Q: The target is a CHY-type domain-containing protein from Bacillales: MRKFRERDVIAIKFYCCQTYFPCVYCHEEHGCGKHAVWPKERFYERAVLCGVCQTELTIEQYMTGDYHCPHCNAAFNPGCQLHAHYYFEV

The starting design is a 69-residue minibinder: LRRKIRILRRAGFSAKQIRPILQMVKYYLLPAKSPSSRRHARKSRSIIYVALRRKLGSRAERILEELLQ

In silico complex, binder last:
């Protein structure tokens, strides 16, 4: 049995098309053809999907969290936040 | 599409949970434009699989294969 690690299992809802993609490159290839980041005024909106429990997290929960899902406590890859400026106004 | 919804409902997912899973299925099934696209599509598969694994345990791979046809 192969183990699934919980590190790289989030998806991001893109502001420009309101559609979840697993990464920015997937959005660039198959997405809407636009690029717009979430403005800070909208960080209360749900735009981060935890793949483990399928809870939609707000951007604020994701950006201020400790790299864990607040619902199921699954660990996220901390490196994903290094790319936050691709999705969110920072 | 209705068949995939029934599969996910039988696995125990709610309607709210099913919508983002189907988006990942859709992305995975799109034609890969390059080897890089294939690598990124594997993340979609992994997201679906961990969700199925939590609900179904060892049956997850079989159901994953049904979803991705």
């Amino acid at each position: 049995m192969r183990k699934f690690r919980e590190r790289d299992v989030i998806a991001i809802k893109f502001y420009c098309c309101q559609t979840y993609f697993p990464c920015v490159y997937c959005h660039e290839e198959h997405g809407c053809g636009k690029h717009a980041v979430w403005p800070k005024e909208r960080f209360y909106e749900r735009a981060v999907l935890c793949g483990v429990c399928q809870t939609e997290l707000t951007i604020e929960q994701y950006m201020t969290g400790d790299y864990h899902c607040p619902h199921c406590n699954a660990a996220f890859n901390p490196g994903c936040q290094l790319h936050a400026h691709y999705y969110f106004e920072v | 599409l209705r068949r995939k919804i029934r599969i996910l409902r039988r696995a125990g997912f709610s309607a709210k949970q099913i919508r983002p899973i189907l988006q990942m299925v859709k992305y995975y099934l799109l034609p890969a434009k390059s080897p890089s696209s294939r690598r990124h599509a594997r993340k979609s598969r992994s997201i679906i699989y961990v969700a199925l694994r939590r609900k179904l345990g060892s049956r997850a791979e079989r159901i994953l294969e049904e979803l991705l046809q």

How does it sit on the target?

A: All structures and outcomes here are computed, not measured. On binder helix 2, Q17 and I21 meet target Q54, P20 meets target L49, and M24 and Y27 cover target A11, Y20, F21 and P22. The following loop touches target E29 and H30. Helix 3 runs from target C23 and Y25 to target F4, V9 and V52, with binder K43 salt-bridged to target D8.

Q: Binder loop residue L30 rests against target H30. What does L30H do to binding?

A: It leaves predicted binding about unchanged, so the start remains the running best. The histidine makes a backbone hydrogen bond with target H30, but binder K33 loses target E29, and the changes may offset each other.

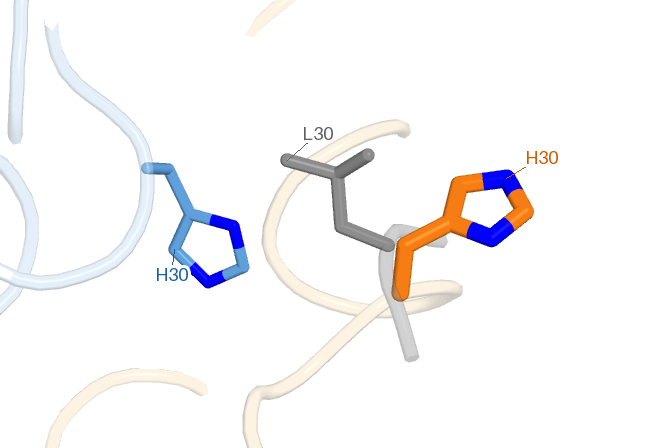
L30H beside target H30, with the old side chain gray, the new one orange and target residues blue. The close-ups each come from a single predicted structure, whose polar contacts are dashed; some don't hold up in repeat predictions, and the text doesn't count them.

Q: S46, on binder helix 3, has no steady contact. How should the S46M variant rank?

A: Level with the running best in the predictions, so serine stays. Methionine reaches target F4 while binder V50 loses target V9, perhaps an even exchange of hydrophobic contacts.

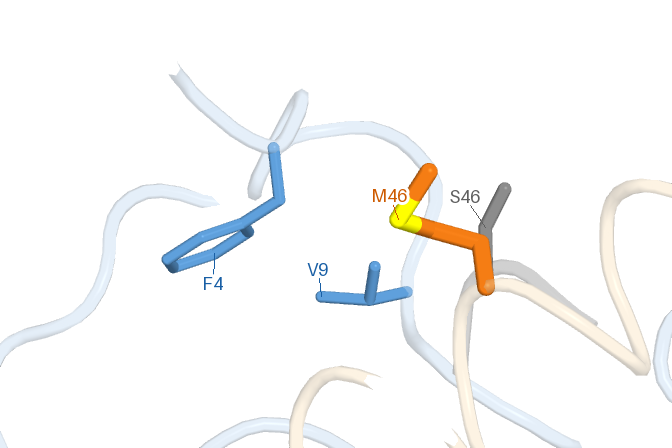
S46M with target F4 and V9.

Q: Binder loop residue K33 lies against target E29. Tell me what K33R does to affinity.

A: Predicted affinity hardly moves, and lysine stays. Arginine adds a salt bridge and a backbone hydrogen bond to target E29, but competition from water may limit their worth.

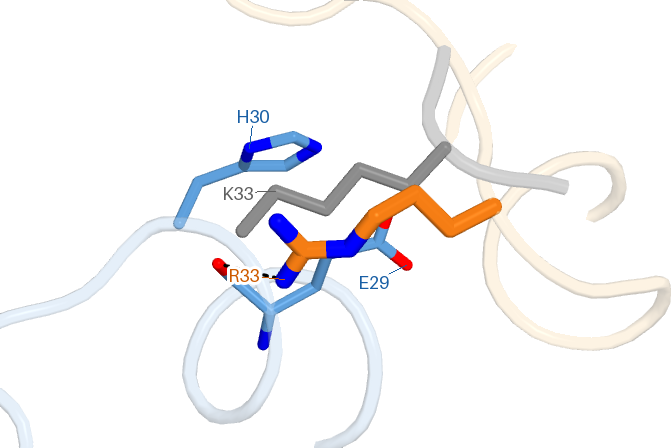
K33R with target E29 and H30.

Q: R53, on binder helix 3, has no steady partner. Explain what R53E does to binding.

A: It enhances predicted binding and is carried forward. Glutamate settles against target R2, where a negative charge probably suits better than a positive one.

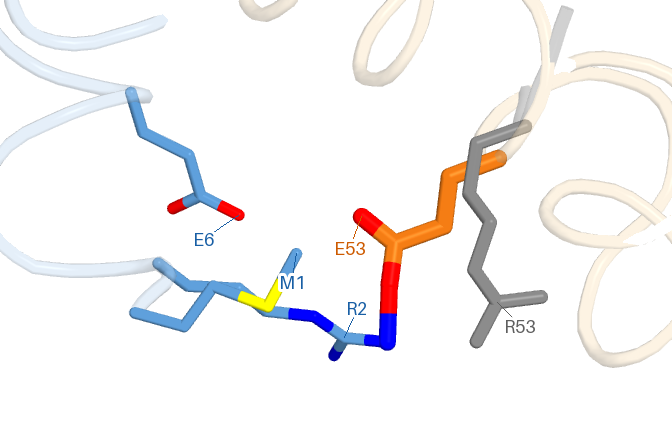
R53E with target M1, R2 and E6.

Q: With binder E53 touching target R2, where does E53D rank?

A: Below the running best in predicted binding, so glutamate stays. Aspartate keeps the charge but holds no steady contact, suggesting that it is too short.

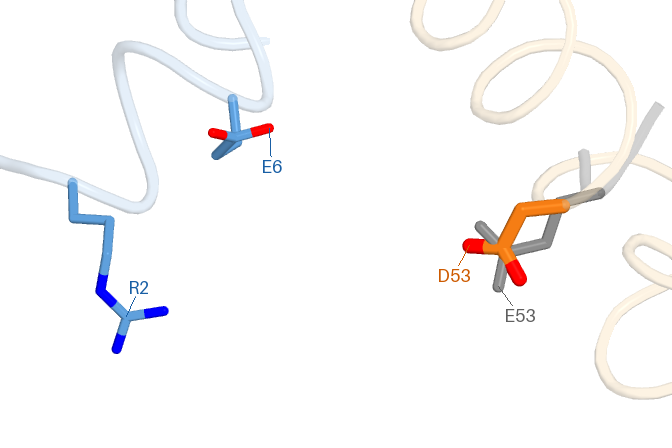
E53D with target R2 and E6.

Q: Binder loop residue S37 hydrogen-bonds to target E29. What does S37N do to affinity?

A: It raises predicted affinity, giving a new running best. Asparagine only grazes target E29, but binder H40 shifts from target C23 and Y25 to C26, while binder M24 and I47 gain target A11 and P22, respectively. The benefit may therefore be indirect.

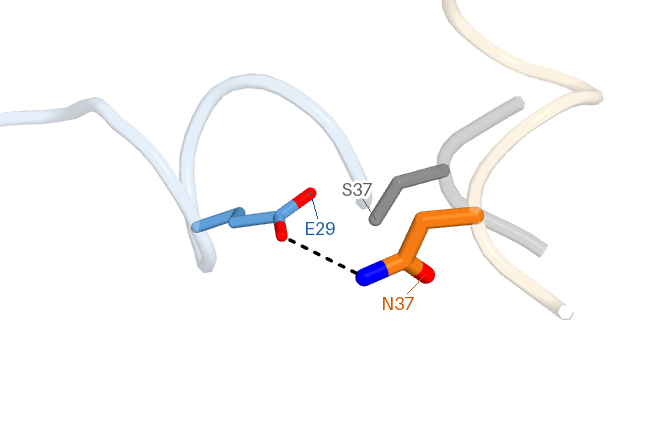
S37N with target E29.

Q: Binder S46 now brushes target R7. Explain how S46N affects binding.

A: Modelled binding is essentially unchanged, so the substitution is set aside. Asparagine hydrogen-bonds to the backbone of target D8, possibly offset by binder V50 losing target G51.

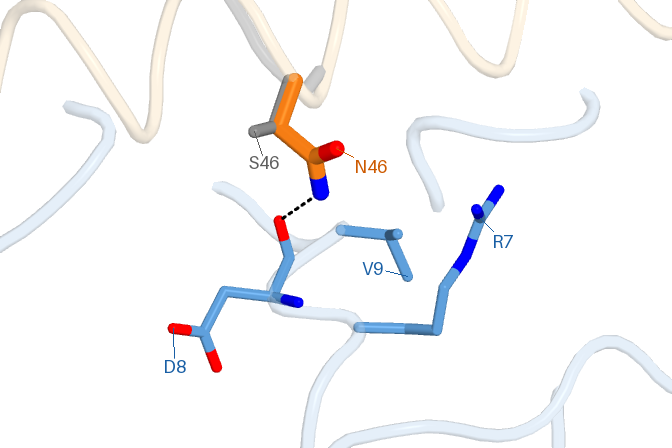
S46N with target R7, D8 and V9.

Q: V50, on binder helix 3, sits against target V9, G51 and V52. How should V50A rank?

A: Above the running best in the predictions, and it is kept. Alanine still touches target V9 and V52, binder S46 bonds to the backbone of target D8, and binder E53 forms a salt bridge with target R7. A smaller side chain may let the helix settle closer.

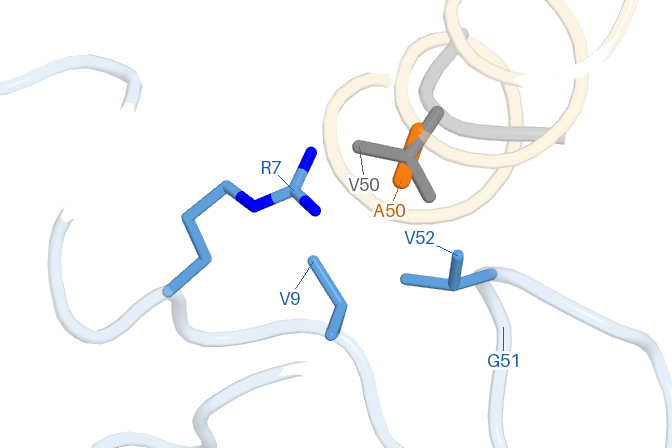
V50A with target R7, V9, G51 and V52.

Q: Binder S46 and E53 hold those contacts, and Q17 on helix 2 touches target Q54. Tell me what Q17D/S46N/E53R does to affinity.

A: It raises computed affinity, and all three carry forward. Binder D17 keeps target Q54, and the restored R53 skims target F4. Binder N46 lies against target F4 and R5 and hydrogen-bonds to the backbone of target R5 and D8. That may outweigh binder K43 losing its salt bridge and binder R42 nearing the like-charged target R5. No single substitution can take the credit, and S46N alone is neutral in the earlier setting.

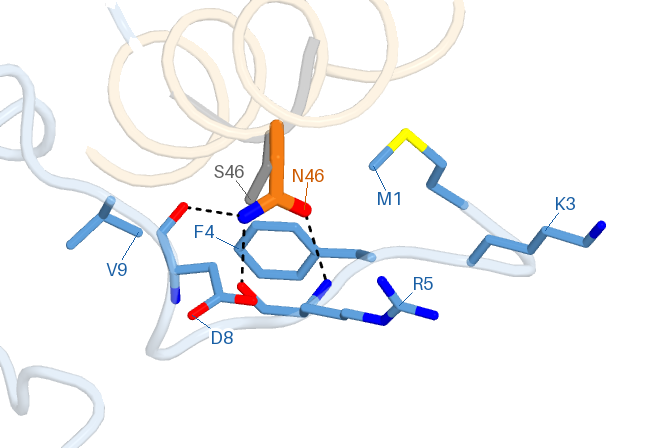
S46N with target M1, K3, F4, R5, D8 and V9.

Q: L64, on binder helix 4, just reaches target M1. What does L64K do to binding?

A: It impairs predicted binding, so leucine stays. Lysine finds no steady partner, and binder N46 loses its packing against target F4 and R5. Leucine may help hold the binder's helices in position.

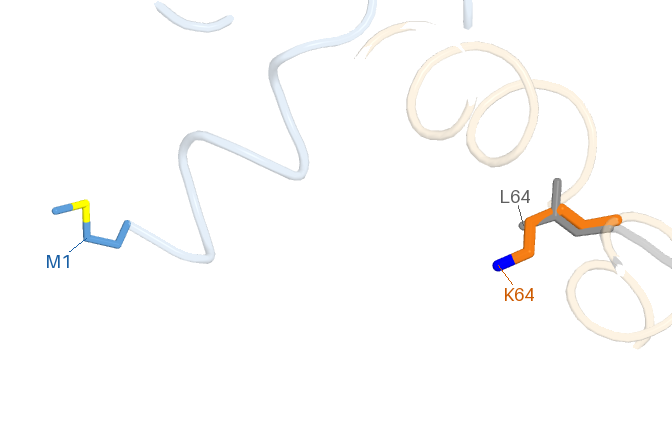
L64K with target M1.

Q: Binder L30 still rests on target H30. Where does L30Y rank?

A: The predictions put it below the running best, so it is dropped. Tyrosine scarcely meets target H30, and helix 2 loses contacts with target Q54, A11 and Y20, despite gains elsewhere. The large ring may shift how the binder sits.

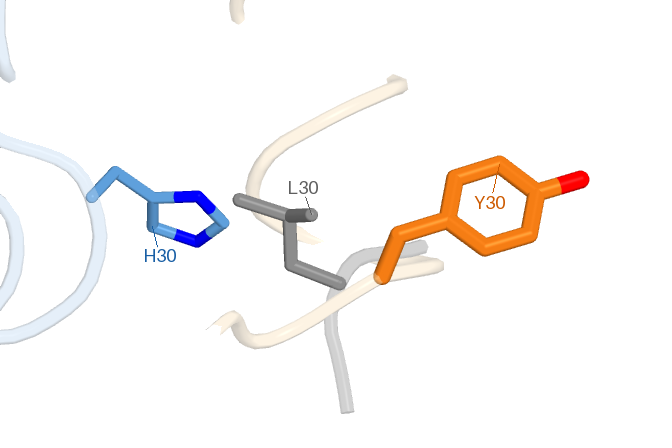
L30Y with target H30.

Q: Binder R53 lightly touches target F4. What does R53F do to affinity?

A: It lowers expected affinity, and arginine stays. Phenylalanine makes no lasting contact, although binder K43 regains its salt bridge. Taken with the glutamate and aspartate variants, this suggests a preference for a long, charged side chain here.

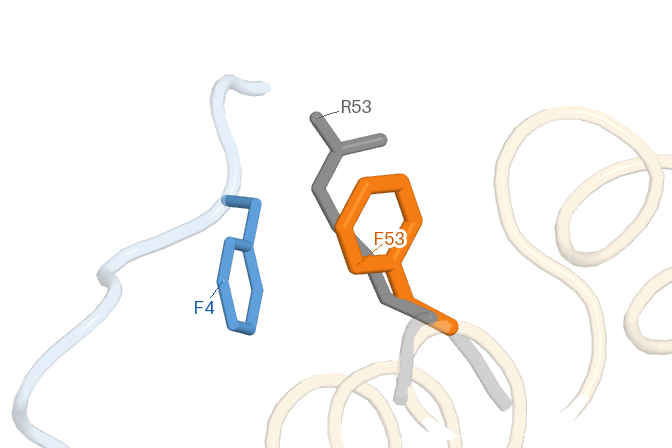
R53F with target F4.

Q: I21, on binder helix 2, leans on target Q54. Explain what I21R does to binding.

A: It severely impairs predicted binding, so isoleucine stays. The binder cannot be placed reliably, leaving no contacts to interpret. A long, charged side chain may disrupt packing at the interface or within the binder.

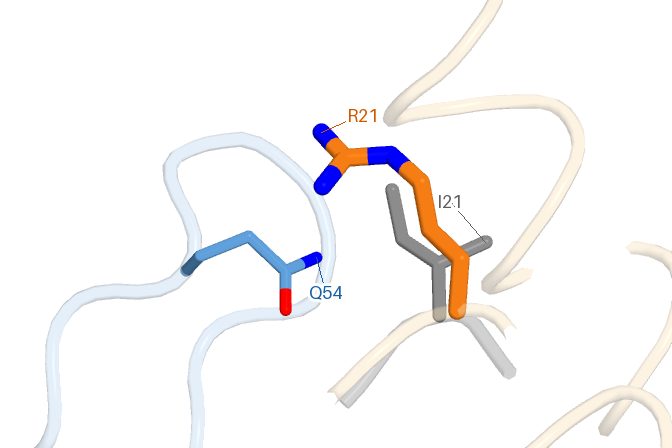
I21R with target Q54.

Q: Y27, on binder helix 2, contacts target Y20, F21, P22 and C26, and hydrogen-bonds to the backbone of that Y20. How should Y27V rank?

A: Above the running best in predicted binding, and it takes over. Valine keeps only target F21 and P22. Binder M24 trades target P22 for Y20, binder H40 gains target H30, and binder K43 leaves target D8 and I10 for C23. A compact hydrophobic residue may let its neighbours fit better.

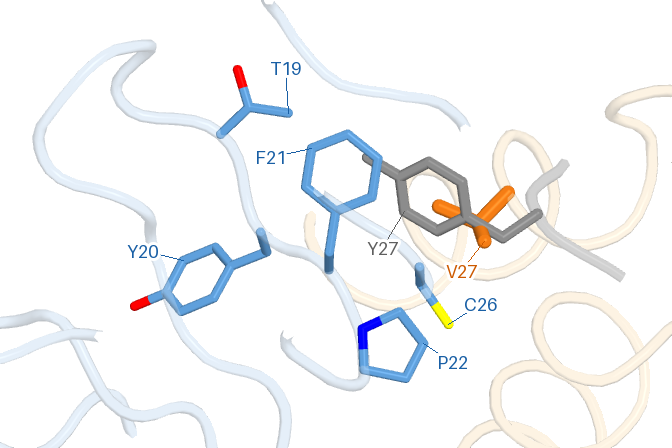
Y27V with target T19, Y20, F21, P22 and C26.

Q: Binder N46 touches target F4 and R5 and bonds to the backbone of target R5 and D8. Tell me what N46E does to affinity.

A: It lowers predicted affinity sharply, and asparagine stays. No dependable bound arrangement emerges. A plausible reason is that glutamate's side chain cannot donate hydrogen bonds and brings negative charge near target D8.

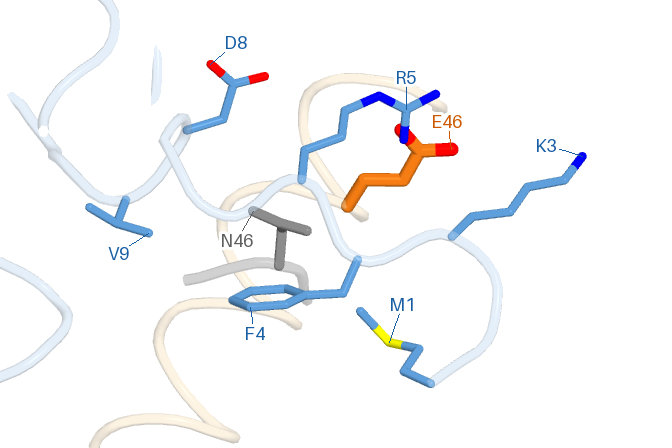
N46E laid onto the earlier design's pose, with target M1, K3, F4, R5, D8 and V9.

Q: S44, on binder helix 3, grazes target P22. What does S44A do to binding?

A: It leaves modelled binding much the same, so serine stays. Alanine's contact is equally slight, though binder M24 regains target P22. The hydroxyl seems to matter little.

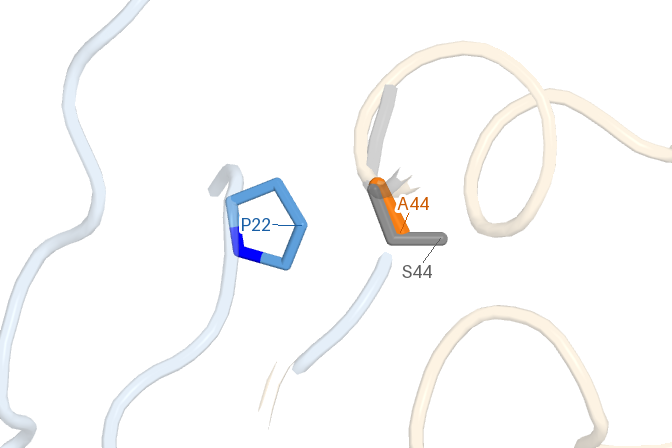
S44A with target P22.

Q: Which variant is best overall?

A: Q17D/Y27V/S37N/S46N/V50A, which ranks far above the start in predicted binding and has a confidently modelled interface.

Its sequence is: LRRKIRILRRAGFSAKDIRPILQMVKVYLLPAKSPSNRRHARKSRNIIYAALRRKLGSRAERILEELLQ

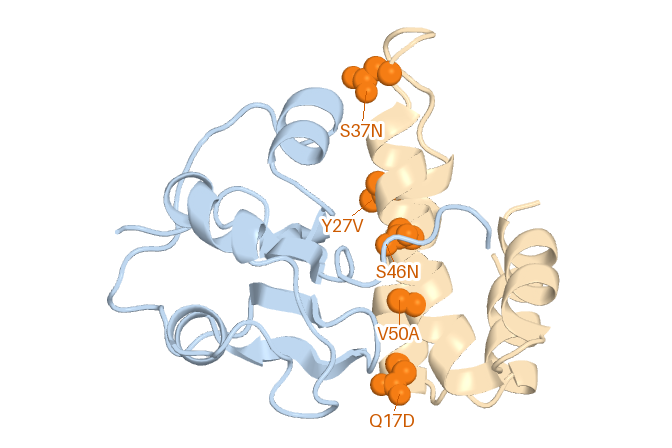
The whole final complex, with the target pale blue, the binder pale orange and side chains that differ from the start as orange spheres.

Q: What does this target want from a binder?

A: On helix 2, the predictions favor hydrophobic side chains: I21 against target Q54, and a compact V27 on target F21 and P22, beside M24 on target A11 and Y20. In the loop, they favor asparagine over serine at 37, and leucine or histidine over tyrosine at 30.

On helix 3, they favor a small A50 against target F4, V9 and V52, and a combination that includes N46, whose neutral amide suits the target's backbone. Position 53 does best long and charged, with the final arginine touching target F4 and pairing with target E6.

The predictions weigh most heavily against arginine at binder position 21 and glutamate at 46, and also against lysine at 64 and aspartate or phenylalanine at 53. They appear to reward the fit of the whole interface more than extra contacts from any one side chain.